# Editing an antibody Fv against an AraC family regulator

The target is an AraC family transcriptional regulator from Bacteroidota.

Target sequence: MYLHTLISREISSFKSIIEMNTYSNLKLEEIAFLCNMSLSTFKRRFISEYNEAPGKWLKNKRLQRAKKMLESGNLKPSDIYLEMGYNNLSNFSTAFKKKFGVSPKNVF

Starting Fv, numbered sequentially along each chain: VH: EVQLVESGGGVVQPGRSLRLSCAASGFTFSRYSMHWVRQAPGKGPEWVAVIGQNGGQKHSADSVKGRFTISRDNSFNTLYLQMNSLGPEDTAVYYCARAEYRVLGGRLTIYFDFWGQGTLVTVSS VL: QSVLTQPPSVSGAPGQRVTISCTGSSSNIGGGRYVHWYQQLPGRAPKLLIFDNNKRPSGVPDRFSGSKSGTSASLAITGLQTEDEAYYYCQSSDNDKFTWVFGGGTKVTVL

Predicted structure:
């Protein structure tokens, strides 16, 4: 479980806020709010700087982290799916299999 | 000392408009997102709207969406709420509130660390 | 109706302990969202009492404490004093909407 304190009164760059929240459970609207941007402005700025839609980028980053955690052999999908931002294990498993071609319980 | 002072409340007929103001002092206003929270007589508080630090992000509760517009002027340390098409259900004390944000356990959490004394809006036919 | 459910009232004698429940759902408290508490003295604005489930701001006596478990939170007042007679409100946030939700309030009566 990540315990993270965002100090909103410090000057934070757009990239800094994204890096701090890449693996959080924040939705795009919440990250945009921390950046002091509307969701539409945030998406445009993100595409301009990252060359990819932020929803897809974050989903991929979080799934890649999940795969690494499962490859350690110490964790099961049921141990991590909530931390990865999924409301239930089935949705996590579907997204994971779509990206990696195997279900998360079959990762060694 | 943090102070938030609301003004602009009053008695109005249904369908009319009012504009509320909140004068802020004792802190760096431009560094905080600001909220309006209302409390109908005998009821708990109801969140109304938020505006981000630079005024670029605004959100409002479904109950007021399209009728109420939050705004701010950082050069005068003032928060505003434009209330249109008022009905009896909008009768409440309206509070200006300062919020603190945290990302804890991967979740955004917000609490209101300072509230003004409120301004009463009564919509009466 | 308030999104978070609180009992309308609780009472206790001076020196006793009272607790106030705040019940949500998987859409808020049960989804890992934090709970904050406010005290509202008669004729006054709400004042922050507890934040982040169990933390006290400066100036709040340690006889006020908060906790959270599952879909519910609780505020405890020990050593109840006559000045504690007030309304108490819990607050949290929604998992899916960019909104904040309150309880309907609990009146604490000191007997």
């Amino acid at each position: 479980m990540y315990l993270h304190t965002l100090i909103s009164r410090e000057i934070s760059s757009f990239k800094s806020i994204i890096e701090m929240n890449t693996y959080s459970n924040l939705k795009l609207e919440e990250i945009a709010f921390l950046c002091n941007m509307s969701l539409s402005t945030f998406k445009r700025r993100f595409i301009s700087e990252y060359n990819e839609a932020p929803g897809k980028w974050l989903k991929n980053k979080r799934l890649q982290r999940a795969k690494k955690m499962l490859e350690s052999g110490n964790l099961k999908p049921s141990d991590i799916y909530l931390e990865m931002g999924y409301n239930n294990l089935s949705n996590f498993s579907t997204a994971f299999k779509k990206k990696f071609g195997v279900s998360p319980k079959n990762v060694f | 000392e943090v102070q938030l002072v609301e003004s602009g409340g009053g008695v109005v007929q249904p369908g009319r408009s009012l504009r509320l103001s909140c004068a802020a002092s004792g802190f760096t206003f431009s560094r905080y997102s600001m909220h309006w929270v209302r409390q109908a007589p005998g009821k708990g508080p109801e969140w109304v709207a938020v505006i981000g630090q630079n005024g670029g992000q605004k959100h409002s509760a479904d109950s007021v969406k399209g009728r109420f517009t939050i705004s701010r002027d950082n050069s005068f340390n003032t928060l505003y709420l434009q209330m249109n098409s008022l009905g009896p259900e909008d009768t409440a004390v309206y509070y200006c509130a300062r919020a603190e944000y945290r990302v804890l356990g991967g979740r955004l959490t917000i609490y209101f660390d300072f509230w003004g004394q409120g301004t009463l809006v009564t919509v009466s036919s | 109706q308030s999104v978070l459910t609180q009992p309308p009232s609780v009472s206790g004698a001076p020196g006793q302990r009272v607790t106030i429940s705040c019940t949500g759902s998987s859409s808020n408290i049960g989804g890992g969202r934090y709970v904050h508490w406010y005290q509202q003295l008669p004729g006054r604005a709400p004042k922050l009492l507890i934040f982040d489930n169990n933390k006290r701001p400066s100036g709040v006596p340690d006889r006020f404490s908060g906790s959270k478990s599952g879909t519910s939170a609780s505020l405890a007042i020990t050593g109840l004093q006559t000045e504690d007679e007030a309304y108490y409100y819990c607050q949290s946030s929604d998992n899916d909407k960019f909104t904040w939700v309150f309880g309907g309030g609990t009146k604490v009566t000191v007997l």

All structures and binding effects described here come from computation rather than measurement.

## 1. What does heavy Q57V + V103A do?

Result: Predicted affinity is lower. In the parent sequence, heavy Q57 in CDR-H2 rests against target F33 and M37, while heavy V103 in CDR-H3 touches target L26 and shares a backbone hydrogen bond with T5. The shorter replacements may lose packing, but this candidate cannot be placed reliably on the target.

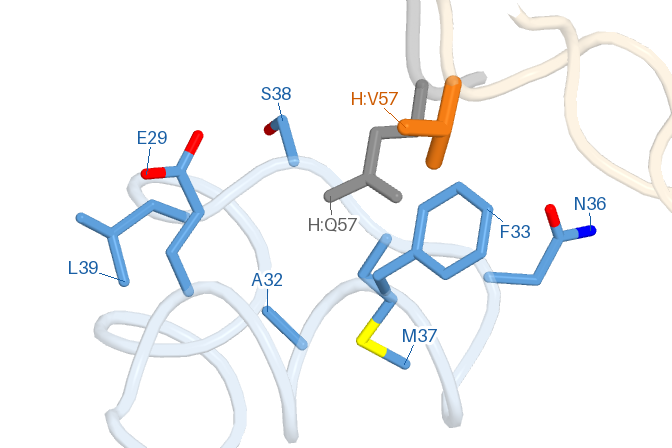
Heavy Q57V near target F33 and M37, with the old side chain gray, the new one orange and the target blue. Here and below, any dashes link polar atoms that lie close in one sampled model; some don't hold up in repeat predictions, and the text doesn't count them.

## 2. How does heavy H59L fare?

Result: Predicted binding is essentially unchanged, so the parent sequence stays. Leucine at this CDR-H2 site gives up histidine's hydrogen bond and packing with target E29. New hydrogen bonds from heavy Q53 and G56 to the target backbone, at S8 and S38 respectively, may compensate.

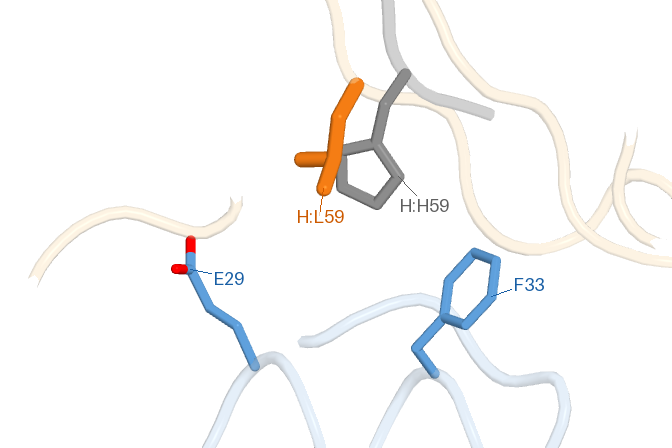
Heavy H59L with target E29 and F33.

## 3. What follows from heavy G52V + V103L?

Result: The candidate scores far below the parent sequence. Heavy G52 in CDR-H2 grazes target F33, and heavy V103 lies against target L26. Enlarging either could crowd the interface, though no dependable bound structure shows this.

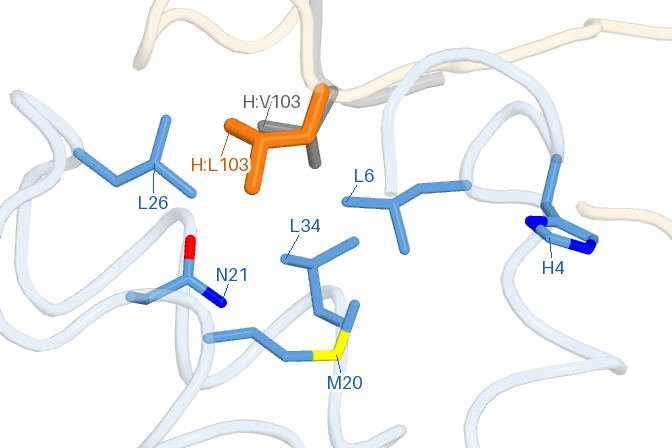
Heavy V103L with target L6, L26 and L34.

## 4. What about heavy Y32V + light F98K?

Result: Predicted binding is greatly reduced, and the binding geometry becomes uncertain. Heavy Y32 in CDR-H1 originally contacts target R9, and light F98 in CDR-L3 spans target E29, E30 and F33. Lysine might seem suited to those glutamates, but it lacks a flat packing surface. Either lost ring could be responsible.

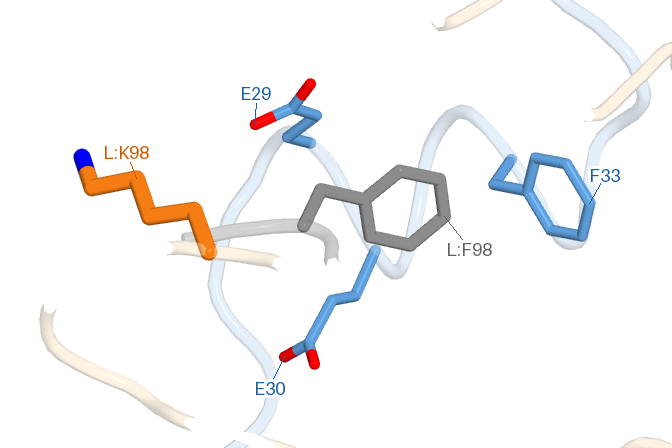
Light F98K laid onto the parent's pose, beside target E29, E30 and F33.

## 5. What happens with heavy A99P + L108Y?

Result: This CDR-H3 pair is predicted to be strongly deleterious. Proline may distort the backbone through which heavy A99 hydrogen-bonds to target R9, and tyrosine may be too large where heavy L108 meets target L26 and E30. The modelled complex is too uncertain to confirm either idea.

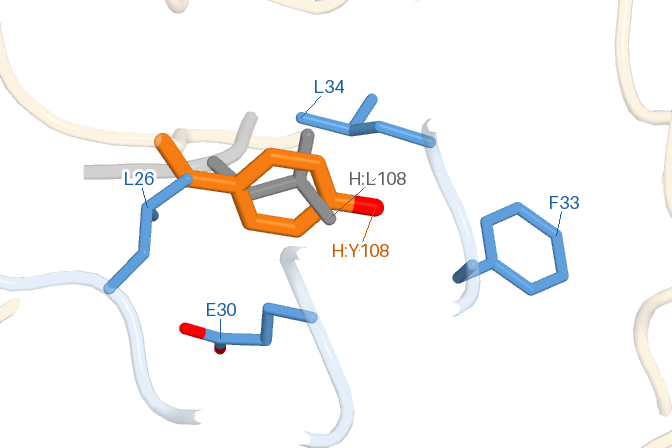
Heavy L108Y among target L26, E30, F33 and L34.

## 6. What does heavy G52L do?

Result: Predicted affinity is much lower, with no reliable placement on the target. Both candidates that replace this glycine near target F33 fare badly, suggesting that the site lacks room for a bulky side chain or needs glycine's backbone freedom.

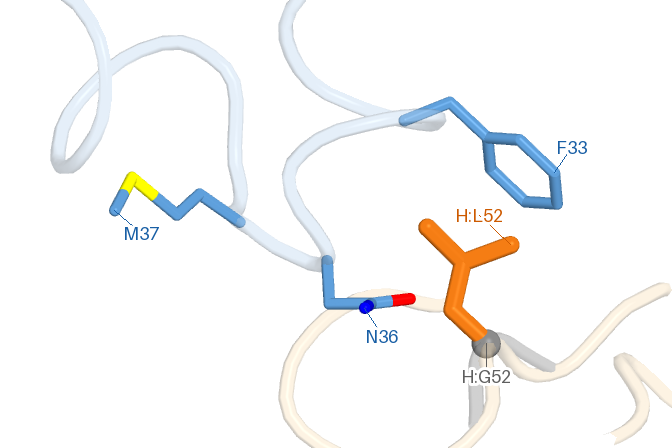
Heavy G52L laid onto the parent's pose, near target F33, N36 and M37.

## 7. How does light G31A compare?

Result: The candidate is predicted to bind better and becomes the parent sequence. Neither residue at this CDR-L1 site holds a steady target contact here. Elsewhere, heavy Y101 gains packing with target L34, while heavy V50 loses it with target F33. The contacts offer no direct explanation, though alanine may steady the loop.

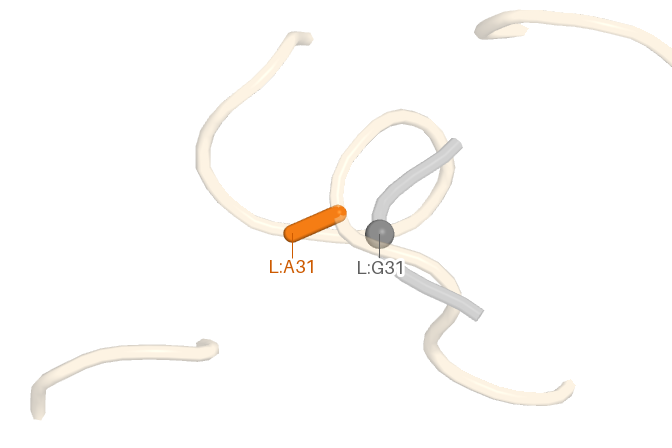
Light G31A, with no target residue near enough to draw.

## 8. What is the effect of heavy Q57N?

Result: The edit is predicted to be neutral and is not kept. The shorter amide still meets target F33 and M37, adding contact with S38 and a hydrogen bond to the M37 backbone. Other contacts shift too, and losing heavy Y101's packing with target L34 may offset the gains.

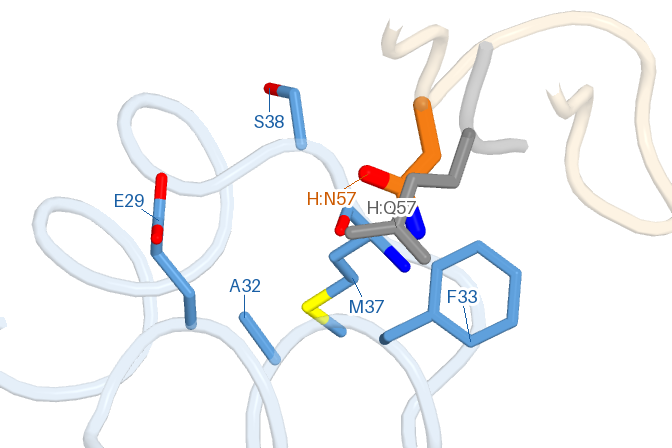
Heavy Q57N with target F33, M37 and S38.

## 9. How does light F98Y fare?

Result: Predicted binding is sharply reduced, and no trustworthy complex emerges. Tyrosine adds only a hydroxyl to the ring lying against target E29, E30 and F33. That spot may be too tight for it, or may bury it without a hydrogen-bond partner.

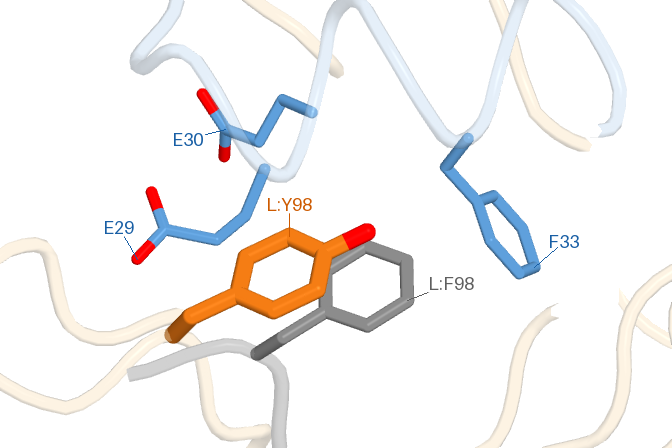
Light F98Y beside target E29, E30 and F33.

## 10. What comes of heavy L108I?

Result: The candidate scores below the parent sequence. Both isomers touch target L26, E30 and L34, so the contacts do not explain the drop. Isoleucine branches nearer the backbone and may fit less comfortably.

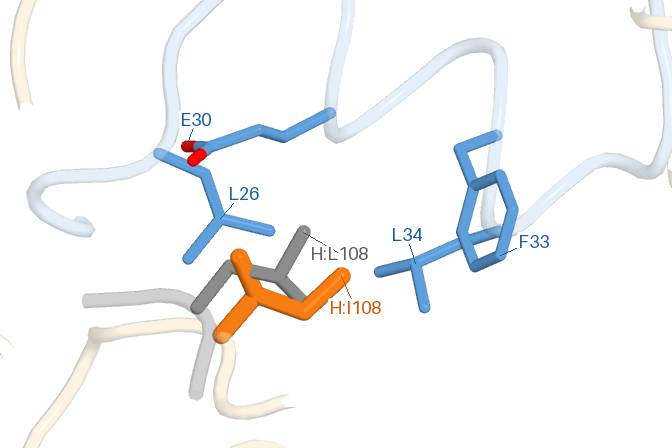
Heavy L108I with target L26, E30 and L34.

## 11. What about heavy I110E + light F98W?

Result: The pair is predicted to bind worse. Heavy I110 in CDR-H3 sits against target F33, which glutamate only brushes. Tryptophan at light 98 retains target F33 but loses E29 and E30. Either change could weaken packing, despite a new hydrogen bond between light D96 and target N87.

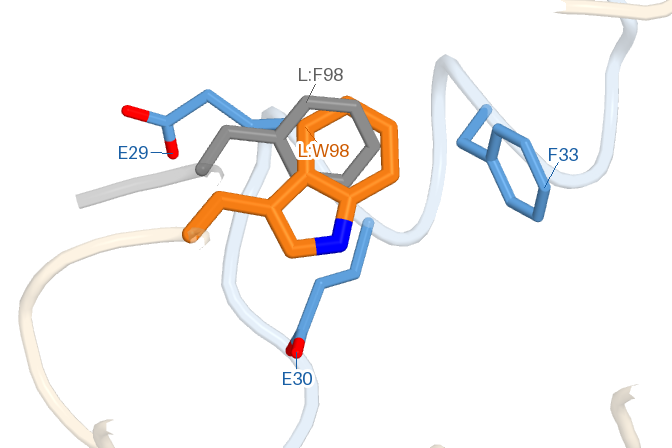
Light F98W with target E29, E30 and F33.

## 12. What does heavy R102K + light N95P do?

Result: Predicted affinity is higher, and both edits join the parent sequence. Proline in CDR-L3 settles against target K27, which asparagine only skims. Neighbouring light D96 gains a salt bridge to target K27 and a hydrogen bond to N87, while light R33 hydrogen-bonds to target N25. Proline may shape the loop favorably. Heavy 102 in CDR-H3 has no steady target contact before or after, but could contribute indirectly.

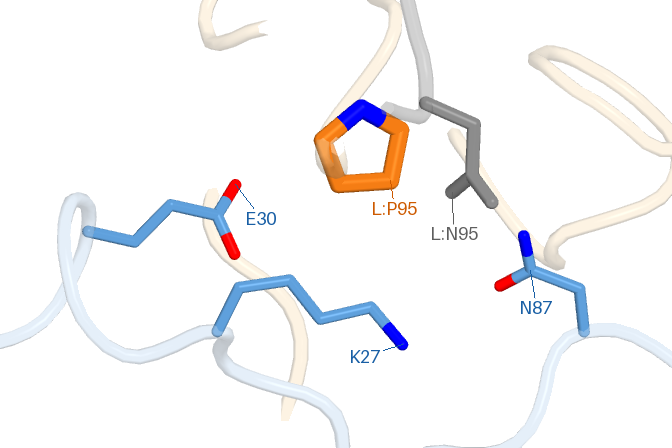
Light N95P near target K27, E30 and N87.

## 13. How does heavy V50T + G106V compare?

Result: The candidate is predicted to bind far worse and has no well-defined position on the target. Heavy V50 in CDR-H2 lightly touches target F33, and heavy G106 in CDR-H3 makes a backbone-to-backbone hydrogen bond with target N25. Threonine adds polarity near an aromatic ring, while valine may disfavor the glycine's conformation.

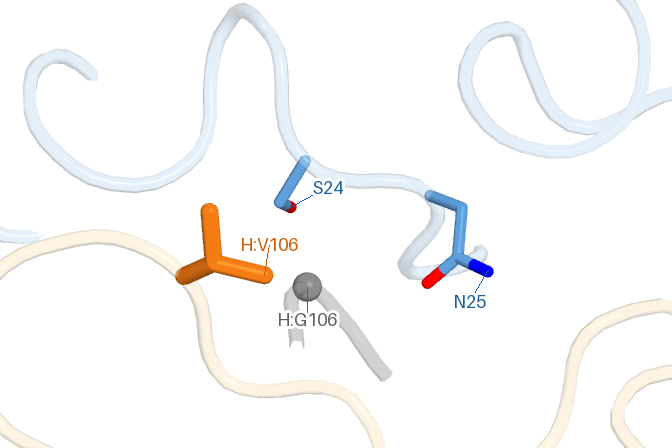
Heavy G106V beside target S24 and N25.

## 14. What happens with heavy I110L + light P95G?

Result: Predicted binding is improved, and both edits carry forward. Light 95 trades packing against target K27 for a backbone hydrogen bond to N87, and heavy R31 gains a salt bridge with target E10. These gains may outweigh heavy L110's fainter contact with target F33 and the loss of light D96's salt bridge to target K27. Neither edit can be credited alone.

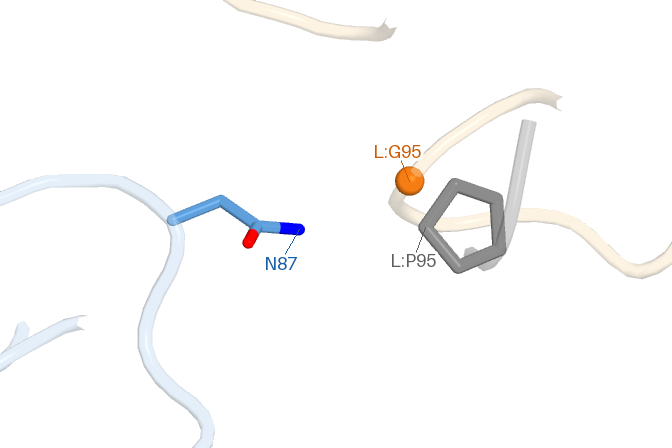
Light P95G near target N87, with the earlier binder laid onto the new pose.

## 15. What follows from heavy R107S + light G95F?

Result: Predicted affinity is much lower. Serine in CDR-H3 loses most of arginine's contact with target N25. Phenylalanine reaches target K27, G85 and N87 but forfeits the backbone hydrogen bond to N87. Those losses may matter more than several gains, including light D96's restored salt bridge to target K27.

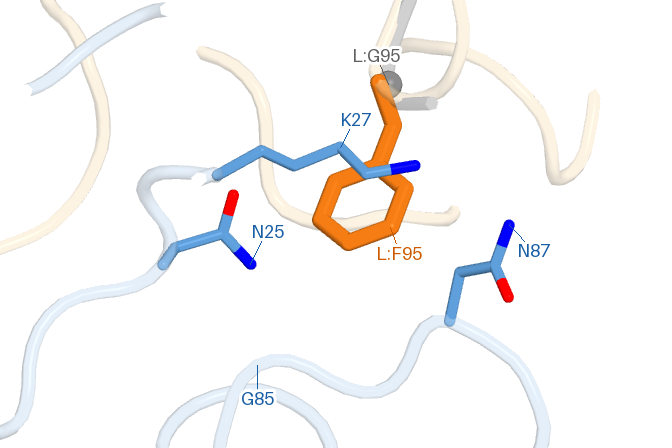
Light G95F among target K27, G85 and N87.

## 16. What is the effect of heavy Y101F + light F98V?

Result: The pair is predicted to be highly deleterious, leaving the bound arrangement unresolved. Heavy Y101 in CDR-H3, which lies against target F33 and L34, loses its hydroxyl. Light F98 loses the ring covering target E29, E30 and F33. The earlier sensitivity of light F98 makes it a suspect, but the hydroxyl may also matter.

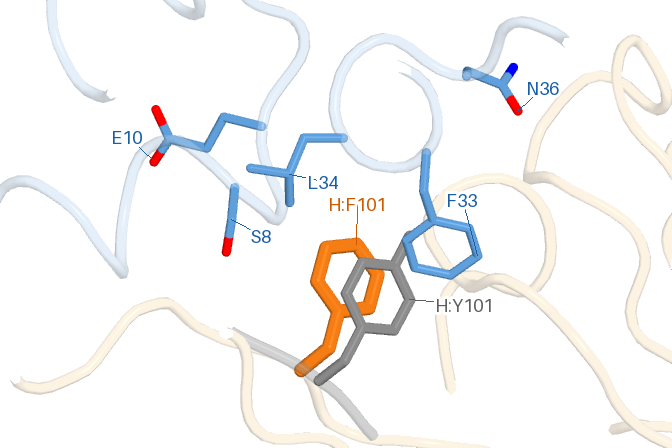
Heavy Y101F with target E10, F33 and L34.

## Which design comes out best?

Candidate 14 scores far above the starting Fv in predicted binding, with a moderately confident interface. Relative to the start, it carries heavy R102K + I110L and light G31A + N95G.

Final sequence: VH: EVQLVESGGGVVQPGRSLRLSCAASGFTFSRYSMHWVRQAPGKGPEWVAVIGQNGGQKHSADSVKGRFTISRDNSFNTLYLQMNSLGPEDTAVYYCARAEYKVLGGRLTLYFDFWGQGTLVTVSS VL: QSVLTQPPSVSGAPGQRVTISCTGSSSNIGAGRYVHWYQQLPGRAPKLLIFDNNKRPSGVPDRFSGSKSGTSASLAITGLQTEDEAYYYCQSSDGDKFTWVFGGGTKVTVL

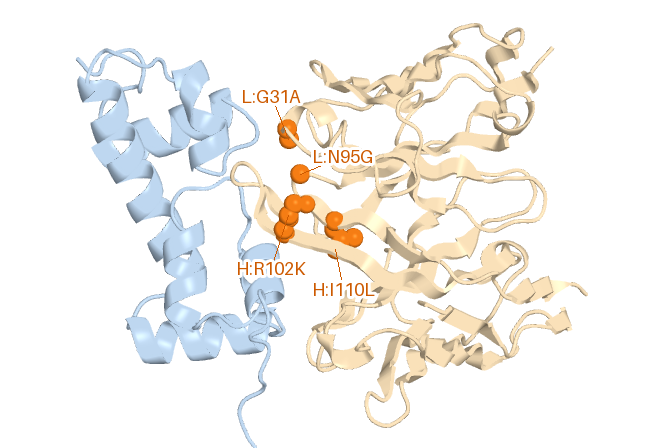
The final complex, with the target pale blue, the binder pale orange and side chains that differ from the start as orange spheres.

## What does this target want from a binder?

The predictions favor close packing around target F33, supplied by heavy S33, V50, Q57 and Y101 and light F98. Phenylalanine is preferred at light 98, where even an added hydroxyl is costly, while heavy 57 accepts either amide side chain. Near target L26 and E30, the favored aliphatic residues are heavy V103 and L108.

Polar contacts surround this patch. Arginines at heavy 31 and light 33 pair with target E10 and E30 respectively. Heavy G106 and R107 meet target N25, while small residues at light 31 and 95 join light D96 at target N87.

The predictions argue against bulk at heavy G52, replacing light F98 and changing the branching of heavy L108. Less certainly, since the evidence comes from paired edits, they also disfavor bulky replacements for heavy G106 and light G95.